# A minibinder for the ribosome maturation factor RimM

Our target is the bacterial ribosome maturation factor RimM.

Target sequence: MVLGDMAEDFHYSADEYLLLGKITKAHGMRGEVKVFLYSGQPENIRSYKELFLIDRQGELFGPLAVLRSRDQAKLAIVQFASVTDRNQAEEIEGRGVLLAKTDLPEIPEDEYYWHQYIGKAVVDVTGKNLGRVAQIFRTGLQDVLVIKGIDADEEILIPVTREIIVGETAGELTVDPPPGLLELNSGS

Starting binder: SRERRVRRYERAIERIVRIYEYYMGPEGVDELRKELEENMEENLEYMSENARKNLLIRRPRGSVR

The predicted pose of the binder on its target:
């Protein structure tokens, strides 16, 4: 299952919910479902007590209590308390899986959530506006922010490190890249 | 189109490698390039409209020390 082929538009309040993944298939006869997680980290689902589901019509279901989950590669096999047989599991195939933002756990200072950065304005330590965070790349090392500059053709790539991302407010990231780094971002 | 995004991603690999080499030195550059190539499908997904879906992804902030 290729991540890009599984990503579909669900219509939910982005102010209230975060999208974790999607139910792919019923599993077994007792109501378990396979859940594909966009994070690639199925163990994260163990930290949530309740989740919501969203269908392609924008209808919200839940909360659904999570009884248990276990890993299978990049999938989680999940038992919801209210989904107890295969027919019920099949009825929810294809739905998006949401976490309410109020249920988001606190994380250590050396971690971040992508949603905290995507869409924020980016300024340097002198106050110069560099653009907005459009995307983040996973690299196996530090993630990389892709900032869409004020010029529509400009993209600025900045590693997500504690030394470079030095400030964050609700609408803004402050960056302090080392000398020369921004100049390497010039180009095609 | 997907073809355009692949070409854009391949150019981004070279820029990312240059940035890390400048910042961290040359050690590990070959492994970084390999990781970026291996993560291409996931990163192409994030280059699409789905990056605007408020996805729940928890990641480390790196450090040079």
């Amino acid at each position: 299952m290729v991540l890009g082929d599984m990503a579909e538009d669900f219509h939910y309040s982005a102010d209230e919910y975060l999208l974790l993944g999607k139910i792919t298939k019923a599993h077994g006869m007792r109501g378990e479902v396979k859940v594909f997680l966009y994070s690639g980290q199925p163990e994260n689902i163990r930290s949530y007590k309740e989740l919501f589901l969203i269908d392609r019509q924008g209808e919200l279901f839940g909360p659904l209590a999570v009884l248990r989950s276990r890993d299978q590669a990049k999938l989680a096999i999940v038992q919801f308390a209210s989904v107890t047989d295969r027919n019920q599991a099949e009825e929810i195939e294809g739905r998006g899986v949401l976490l309410a933002k109020t249920d988001l756990p606190e994380i250590p200072e050396d971690e971040y959530y992508w949603h905290q950065y995507i869409g924020k304005a980016v300024v340097d330590v002198t106050g110069k506006n560099l653009g907005r965070v459009a995307q983040i790349f996973r690299t196996g090392l530090q993630d990389v922010l892709v900032i869409k500059g004020i010029d529509a053709d400009e993209e600025i790539l900045i590693p997500v490190t504690r030394e470079i991302i030095v400030g964050e407010t609700a609408g803004e990231l402050t960056v302090d890249p080392p000398p020369g780094l921004l100049e390497l971002n010039s180009g095609s | 189109s997907r073809e355009r995004r692949v070409r854009r991603y391949e150019r981004a690999i070279e820029r990312i490698v240059r940035i890390y080499e400048y910042y961290m030195g040359p050690e590990g550059v070959d492994e970084l390039r390999k990781e970026l190539e291996e993560n291409m499908e996931e990163n192409l997904e994030y280059m699409s409209e789905n990056a605007r879906k408020n996805l729940l992804i928890r990641r480390p902030r790196g450090s040079v020390r």

Every structure and every change in binding that follows is a computed prediction, with no measurement to confirm it.

## The binder's third helix and the loop after it

We begin with I57S in the binder's loop, which is predicted to be damaging, so the starting design remains our reference. Isoleucine lies against target S39 and W114. Serine keeps the backbone hydrogen bond and the contact with W114, but loses S39. A small polar side chain probably fills this space less well.

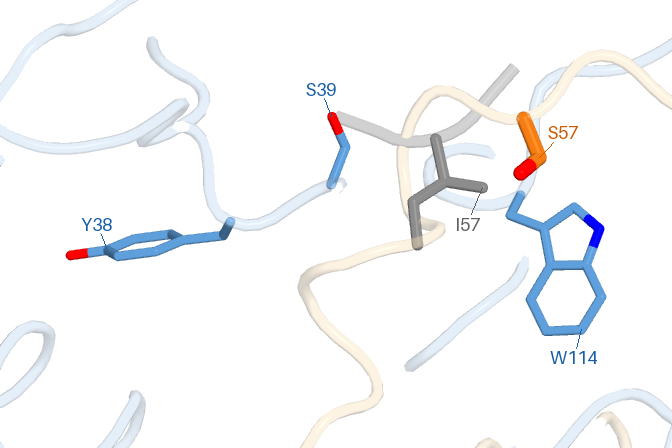
Close-up of I57S by target Y38, S39 and W114, with the old side chain gray, the new one orange and target residues blue. Dashes in these pictures mark polar contacts in a single prediction; a bond that most other predictions lack is treated as absent in the text.

Next comes N54F, in the third helix, and the modelled interface improves. Asparagine touches target A14 and makes a backbone hydrogen bond with target L19. Phenylalanine trades these for contact with target W114, while binder K53 gains target Y38 and binder L55 gains target L18 and H115. A ring resting against tryptophan plausibly buries more nonpolar surface. This design becomes the reference.

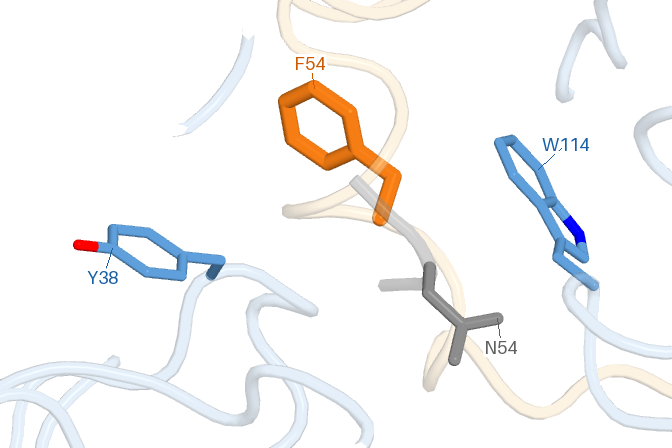
N54F beside target Y38 and W114, with the old binder laid onto the new pose.

## The binder's strand and its neighbors

F54M/R59W is predicted to be very harmful, and we keep the reference. Methionine only grazes target W114. In the strand, tryptophan preserves the backbone hydrogen bond with target Y112 but cannot replace arginine's salt bridge to target D143. Binder Y20 also loses target Q142. Removing the positive charge near target R138 might look attractive, yet the pair fares badly, and we cannot divide the blame.

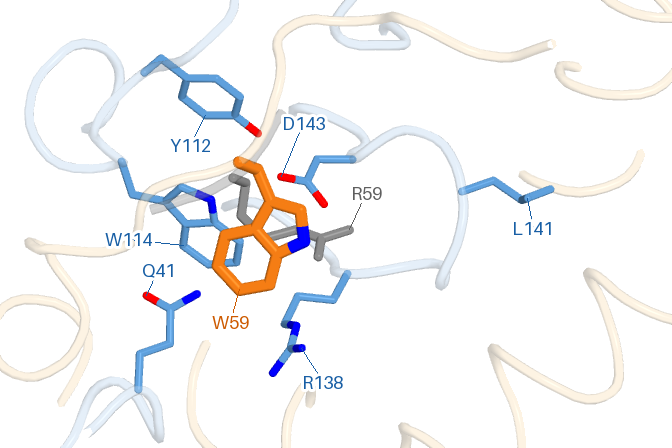
R59W among target Y112, W114, R138 and D143.

The calculation disfavors F54M/R58K, so neither mutation is carried forward. This time methionine does rest against target W114. Lysine at 58 retains arginine's salt bridge to target E111 and its contacts with target I107 and Y113, and adds N44. The contacts alone offer no clear explanation.

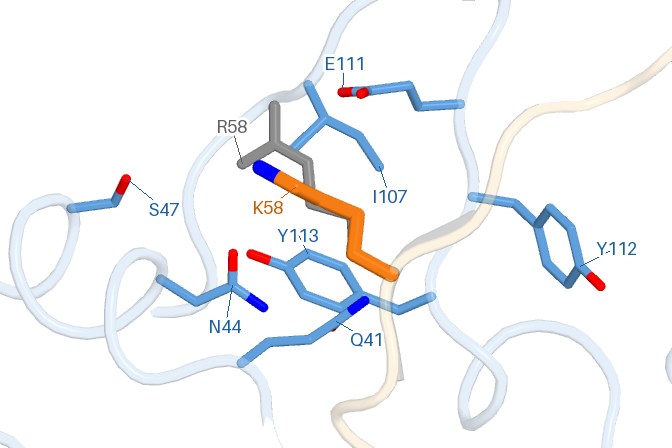
R58K with target Q41, N44, I107, E111 and Y113.

F54W/R58K is predicted to be tolerated, with no real gain, and the reference stands. Tryptophan reaches target Y38 as well as W114, and lysine again holds target E111. Compare this with the previous design: the only difference is tryptophan in place of methionine. We can infer that position 54 prefers an aromatic ring to a flexible chain.

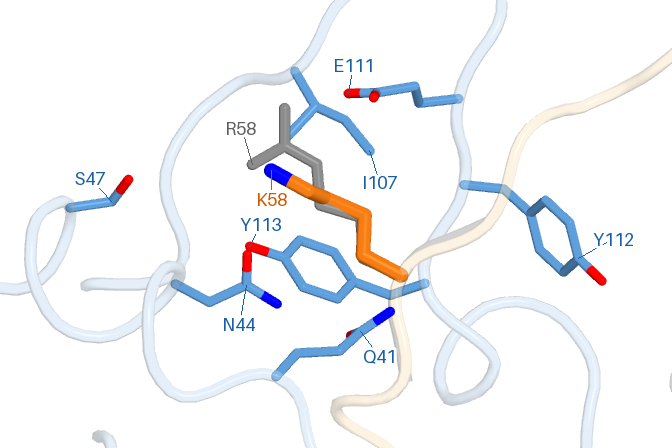
R58K, from the F54W/R58K design, near target Q41, I107, E111 and Y113.

For R59K alone, the predicted effect is negative, and arginine stays. Lysine keeps the salt bridge to target D143 and the backbone bond to target Y112, but no longer touches target W114. Farther along, binder R61 and G62 lose hydrogen bonds to the backbone of target I165 and V160. Charge seems insufficient here; arginine's longer reach and flat end may help seat the whole segment.

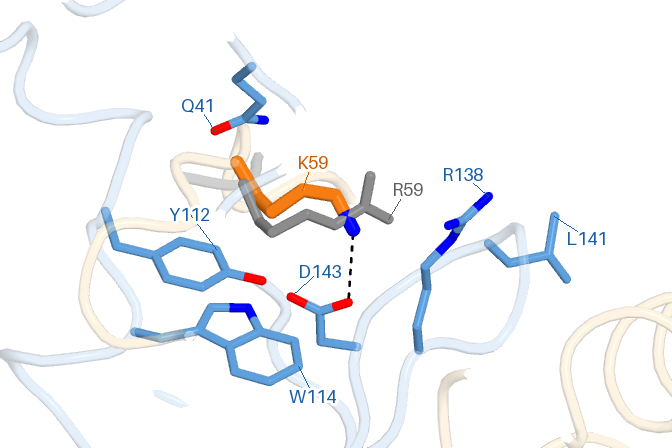
R59K among target Y112, W114, R138 and D143.

## The binder's helices and tail

R8K/R52K is predicted to be harmless but no improvement, so the reference is unchanged. In the first helix, lysine at 8 preserves the salt bridge to target E155, drops a hydrogen bond to target Q135 and sits near the like-charged target K148. In the third helix, lysine at 52 leaves target Y12 and merely brushes target D5. The lost contacts appear to matter little.

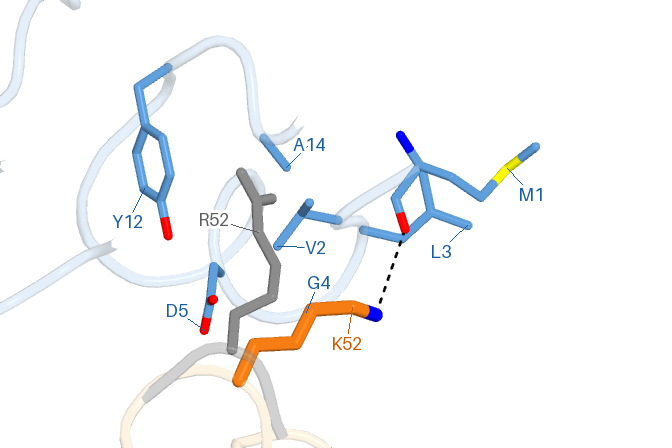
R52K near target D5, Y12 and A14.

Y23F/V64L is favored by the calculation and becomes the new reference. In the first helix, tyrosine touches target I164 and P178, whereas phenylalanine touches target P178 and L181. In the tail, valine contacts target E163 and hydrogen-bonds to it through the backbone; leucine lies against target P159 instead. Both mutations put greasier side chains against nonpolar surface, a plausible reason for the gain, though neither can be credited separately.

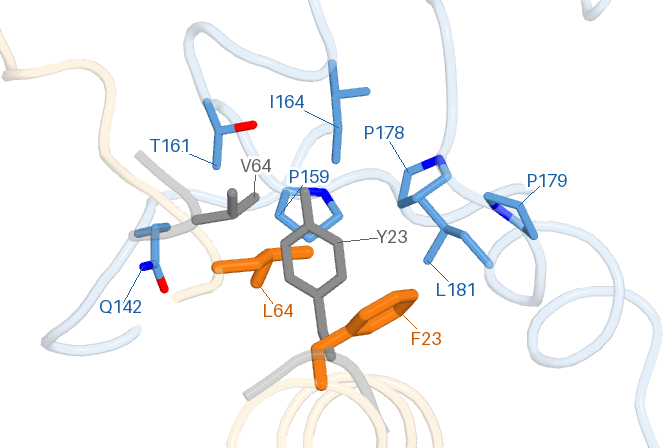
Y23F and V64L with target P159, I164, P178 and L181.

R8N leaves the modelled interface about as good as before, and we stay with the reference. Arginine's salt bridge to target E155 disappears, and asparagine finds no lasting partner. So this ion pair seems dispensable, perhaps because water competes well for both charges.

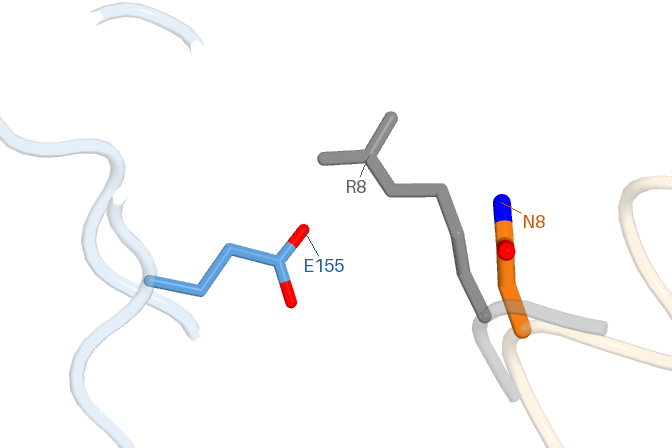
R8N beside target E155.

## The binder's second helix and the strand region

With Y46N, in the second helix, the modelled interface deteriorates, and the mutation is dropped. Tyrosine contacts both target W114 and R138. Asparagine still touches W114 and adds a hydrogen bond to the backbone of target I136, but loses R138. The new bond apparently cannot replace a ring that spans both side chains.

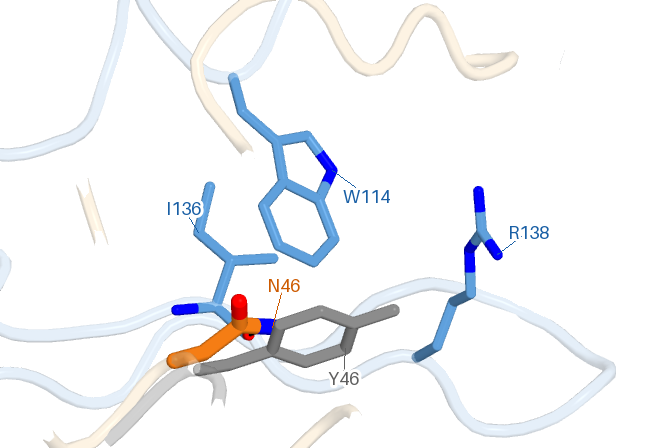
Y46N with target W114, I136 and R138.

Y46W/G62P is predicted to be severely damaging, so the reference holds. Tryptophan contacts target W114, Q135 and I136, but it too loses R138. In the tail, glycine makes backbone hydrogen bonds with target V160 and R162, and proline retains only the one with R162. Remember that proline has no backbone NH to donate and restricts the chain's shape. Either mutation, or both, could be responsible.

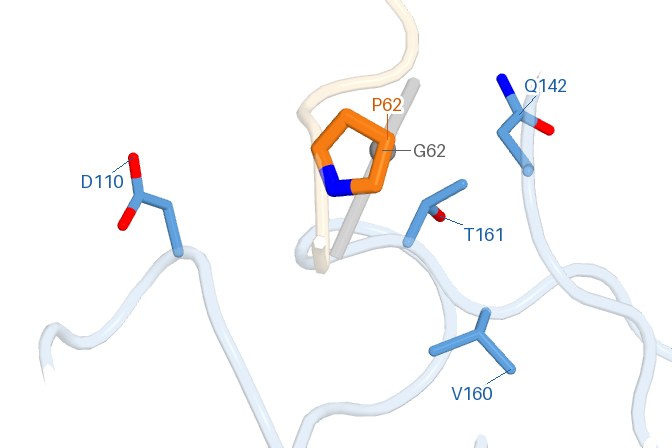
G62P near target D110, Q142, V160 and T161.

For F54V/P60A, the predicted effect is strongly negative, and we keep neither. Valine touches target Y38 but gives up phenylalanine's contact with target W114. In the strand, proline has only glancing contacts, while alanine gains a backbone hydrogen bond with target Y112. However, binder R58 now approaches the like-charged target R138, and binder L55 loses target L18. The result fits an aromatic preference at 54, but a shifted strand could also contribute.

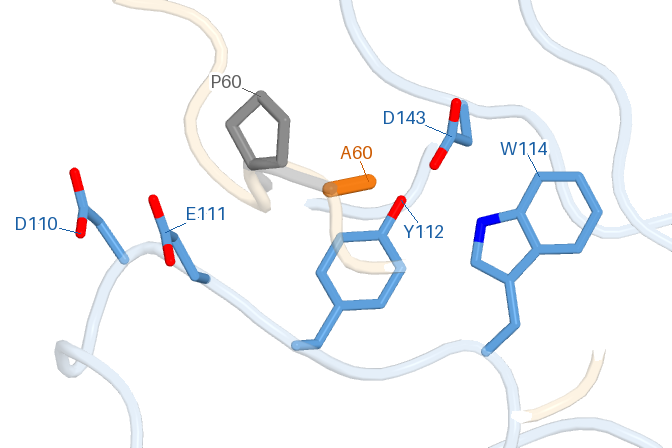
P60A with target D110, E111, Y112, W114 and D143.

Y46A is predicted to be harmful, and tyrosine remains. Alanine reaches neither target W114 nor R138 and only skims target Q135 and I136. Notice that asparagine, tryptophan and alanine all lose R138, which suggests that tyrosine's value lies in fitting against it and W114 together.

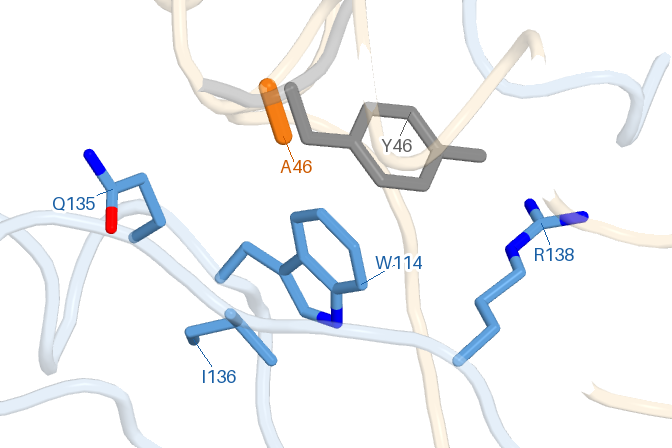
Y46A among target W114, Q135, I136 and R138.

## The binder's loops and first helix

I57F is disfavored by the calculation and is set aside. Phenylalanine maintains the backbone bond and contact with target W114, but loses target S39. Next door, binder L56 loses target L99 and Y113. The larger ring may disturb the way this loop sits.

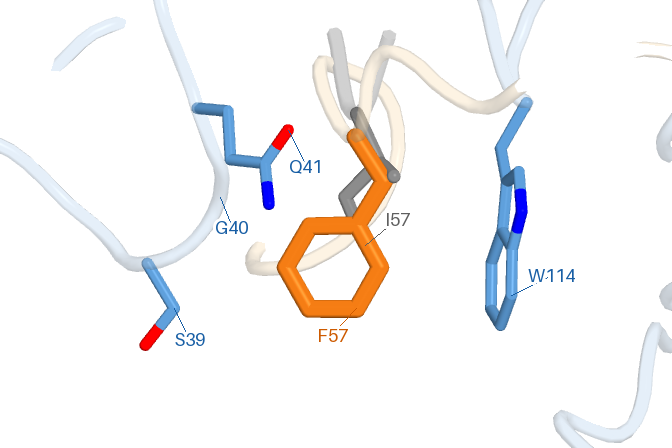
I57F beside target S39, G40, Q41 and W114.

The modelled interface also deteriorates with I57F/R65K, leaving the reference in place. At the tip of the tail, arginine and lysine both make only faint contact with target E163. Here phenylalanine keeps target S39 as well as W114, so losing S39 cannot be the whole story at 57. The contacts do not explain this result; isoleucine's branched shape may simply fit better.

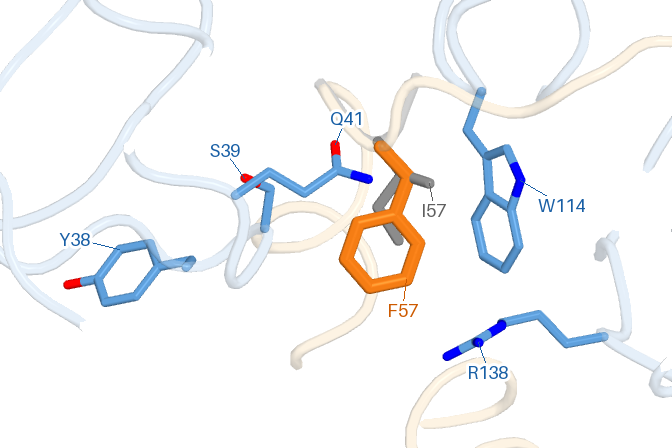
I57F, from the I57F/R65K design, with target Y38, S39, Q41 and W114.

A12K/L64S is predicted to be highly damaging and is not carried forward. In the first helix, alanine hardly reaches the target, while lysine contacts target F137 and V146 and takes over the E155 salt bridge from binder R8. Serine at 64 exchanges leucine's contact with target P159 for a backbone hydrogen bond to target E163. The cost might come from placing a charge beside nonpolar residues, from uncovering P159, or from both.

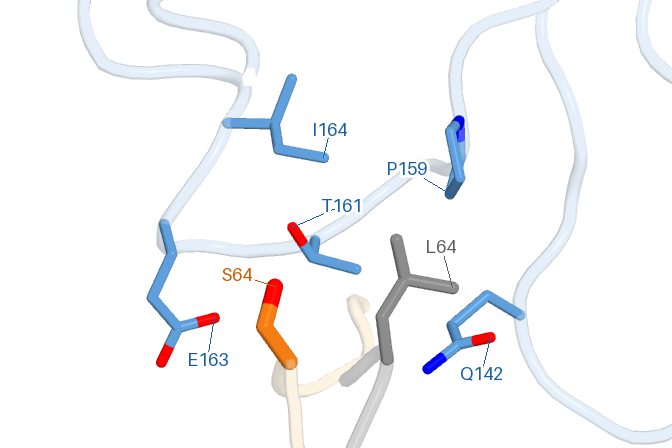
L64S near target Q142, P159, T161, E163 and I164.

The calculation strongly disfavors F23Y/I57A, and the reference is retained. Tyrosine touches target P178 and L181 just as phenylalanine does. Alanine at 57 keeps target W114 but loses S39, and binder L55 loses target L18 and I118. This agrees with the other replacements of I57, although the restored hydroxyl at 23 may share the cost.

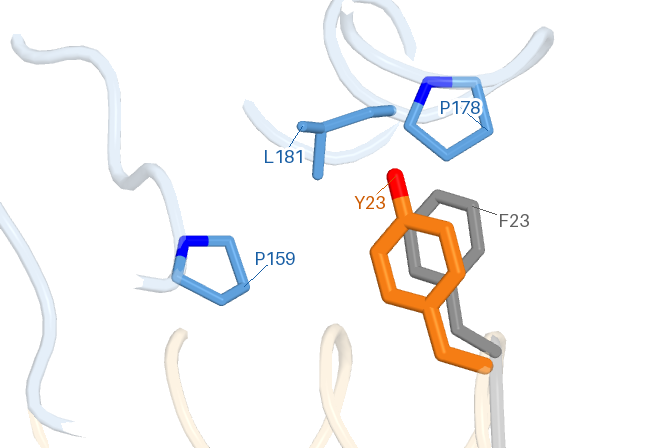
F23Y with target P159, P178 and L181, the old binder laid onto the new pose.

## The interface as a whole

The best design carries Y23F/N54F/V64L. It is predicted to be far better than the start, and its interface is modelled with confidence.

Final binder: SRERRVRRYERAIERIVRIYEYFMGPEGVDELRKELEENMEENLEYMSENARKFLLIRRPRGSLR

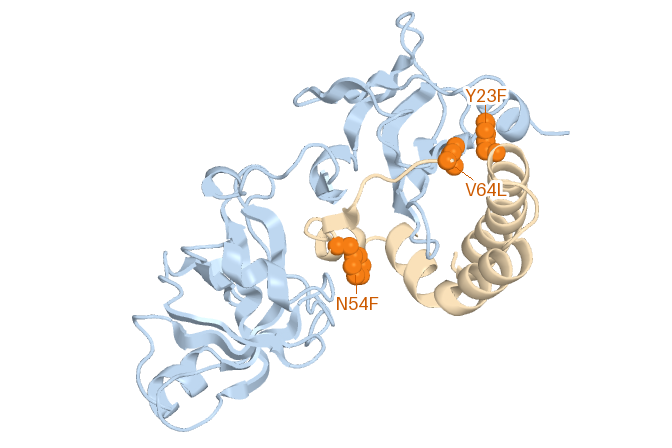
The whole final complex, with the target pale blue, the binder pale orange and the side chains that differ from the start as orange spheres.

So what does RimM want from a binder? The predictions favor close-fitting side chains around target W114: an aromatic ring at binder position 54, isoleucine at 57, and tyrosine at 46, which also reaches target R138. At 59 they favor arginine, paired with target D143, while the backbone bonds to target Y112. Glycine at 62 is worth keeping for its backbone bonds, though it is only changed alongside another mutation.

Against target P159, P178 and L181, the predictions favor the nonpolar pair of binder F23 and L64. Binder I16, I19, L32, L55 and L56 supply further nonpolar contacts in the model, but their preferences are untested. There appears to be more freedom at 8, and lysine is tolerated at 52 and 58 in the combinations we see.

The predictions argue against shrinking or enlarging I57, replacing Y46, removing the ring at 54, or treating lysine as equivalent to arginine at 59. Proline at 62 and lysine at 12 deserve caution, since each appears in a strongly disfavored pair. And an added hydrogen bond or salt bridge is no assurance of better predicted binding when a well-fitted side chain is lost along the way.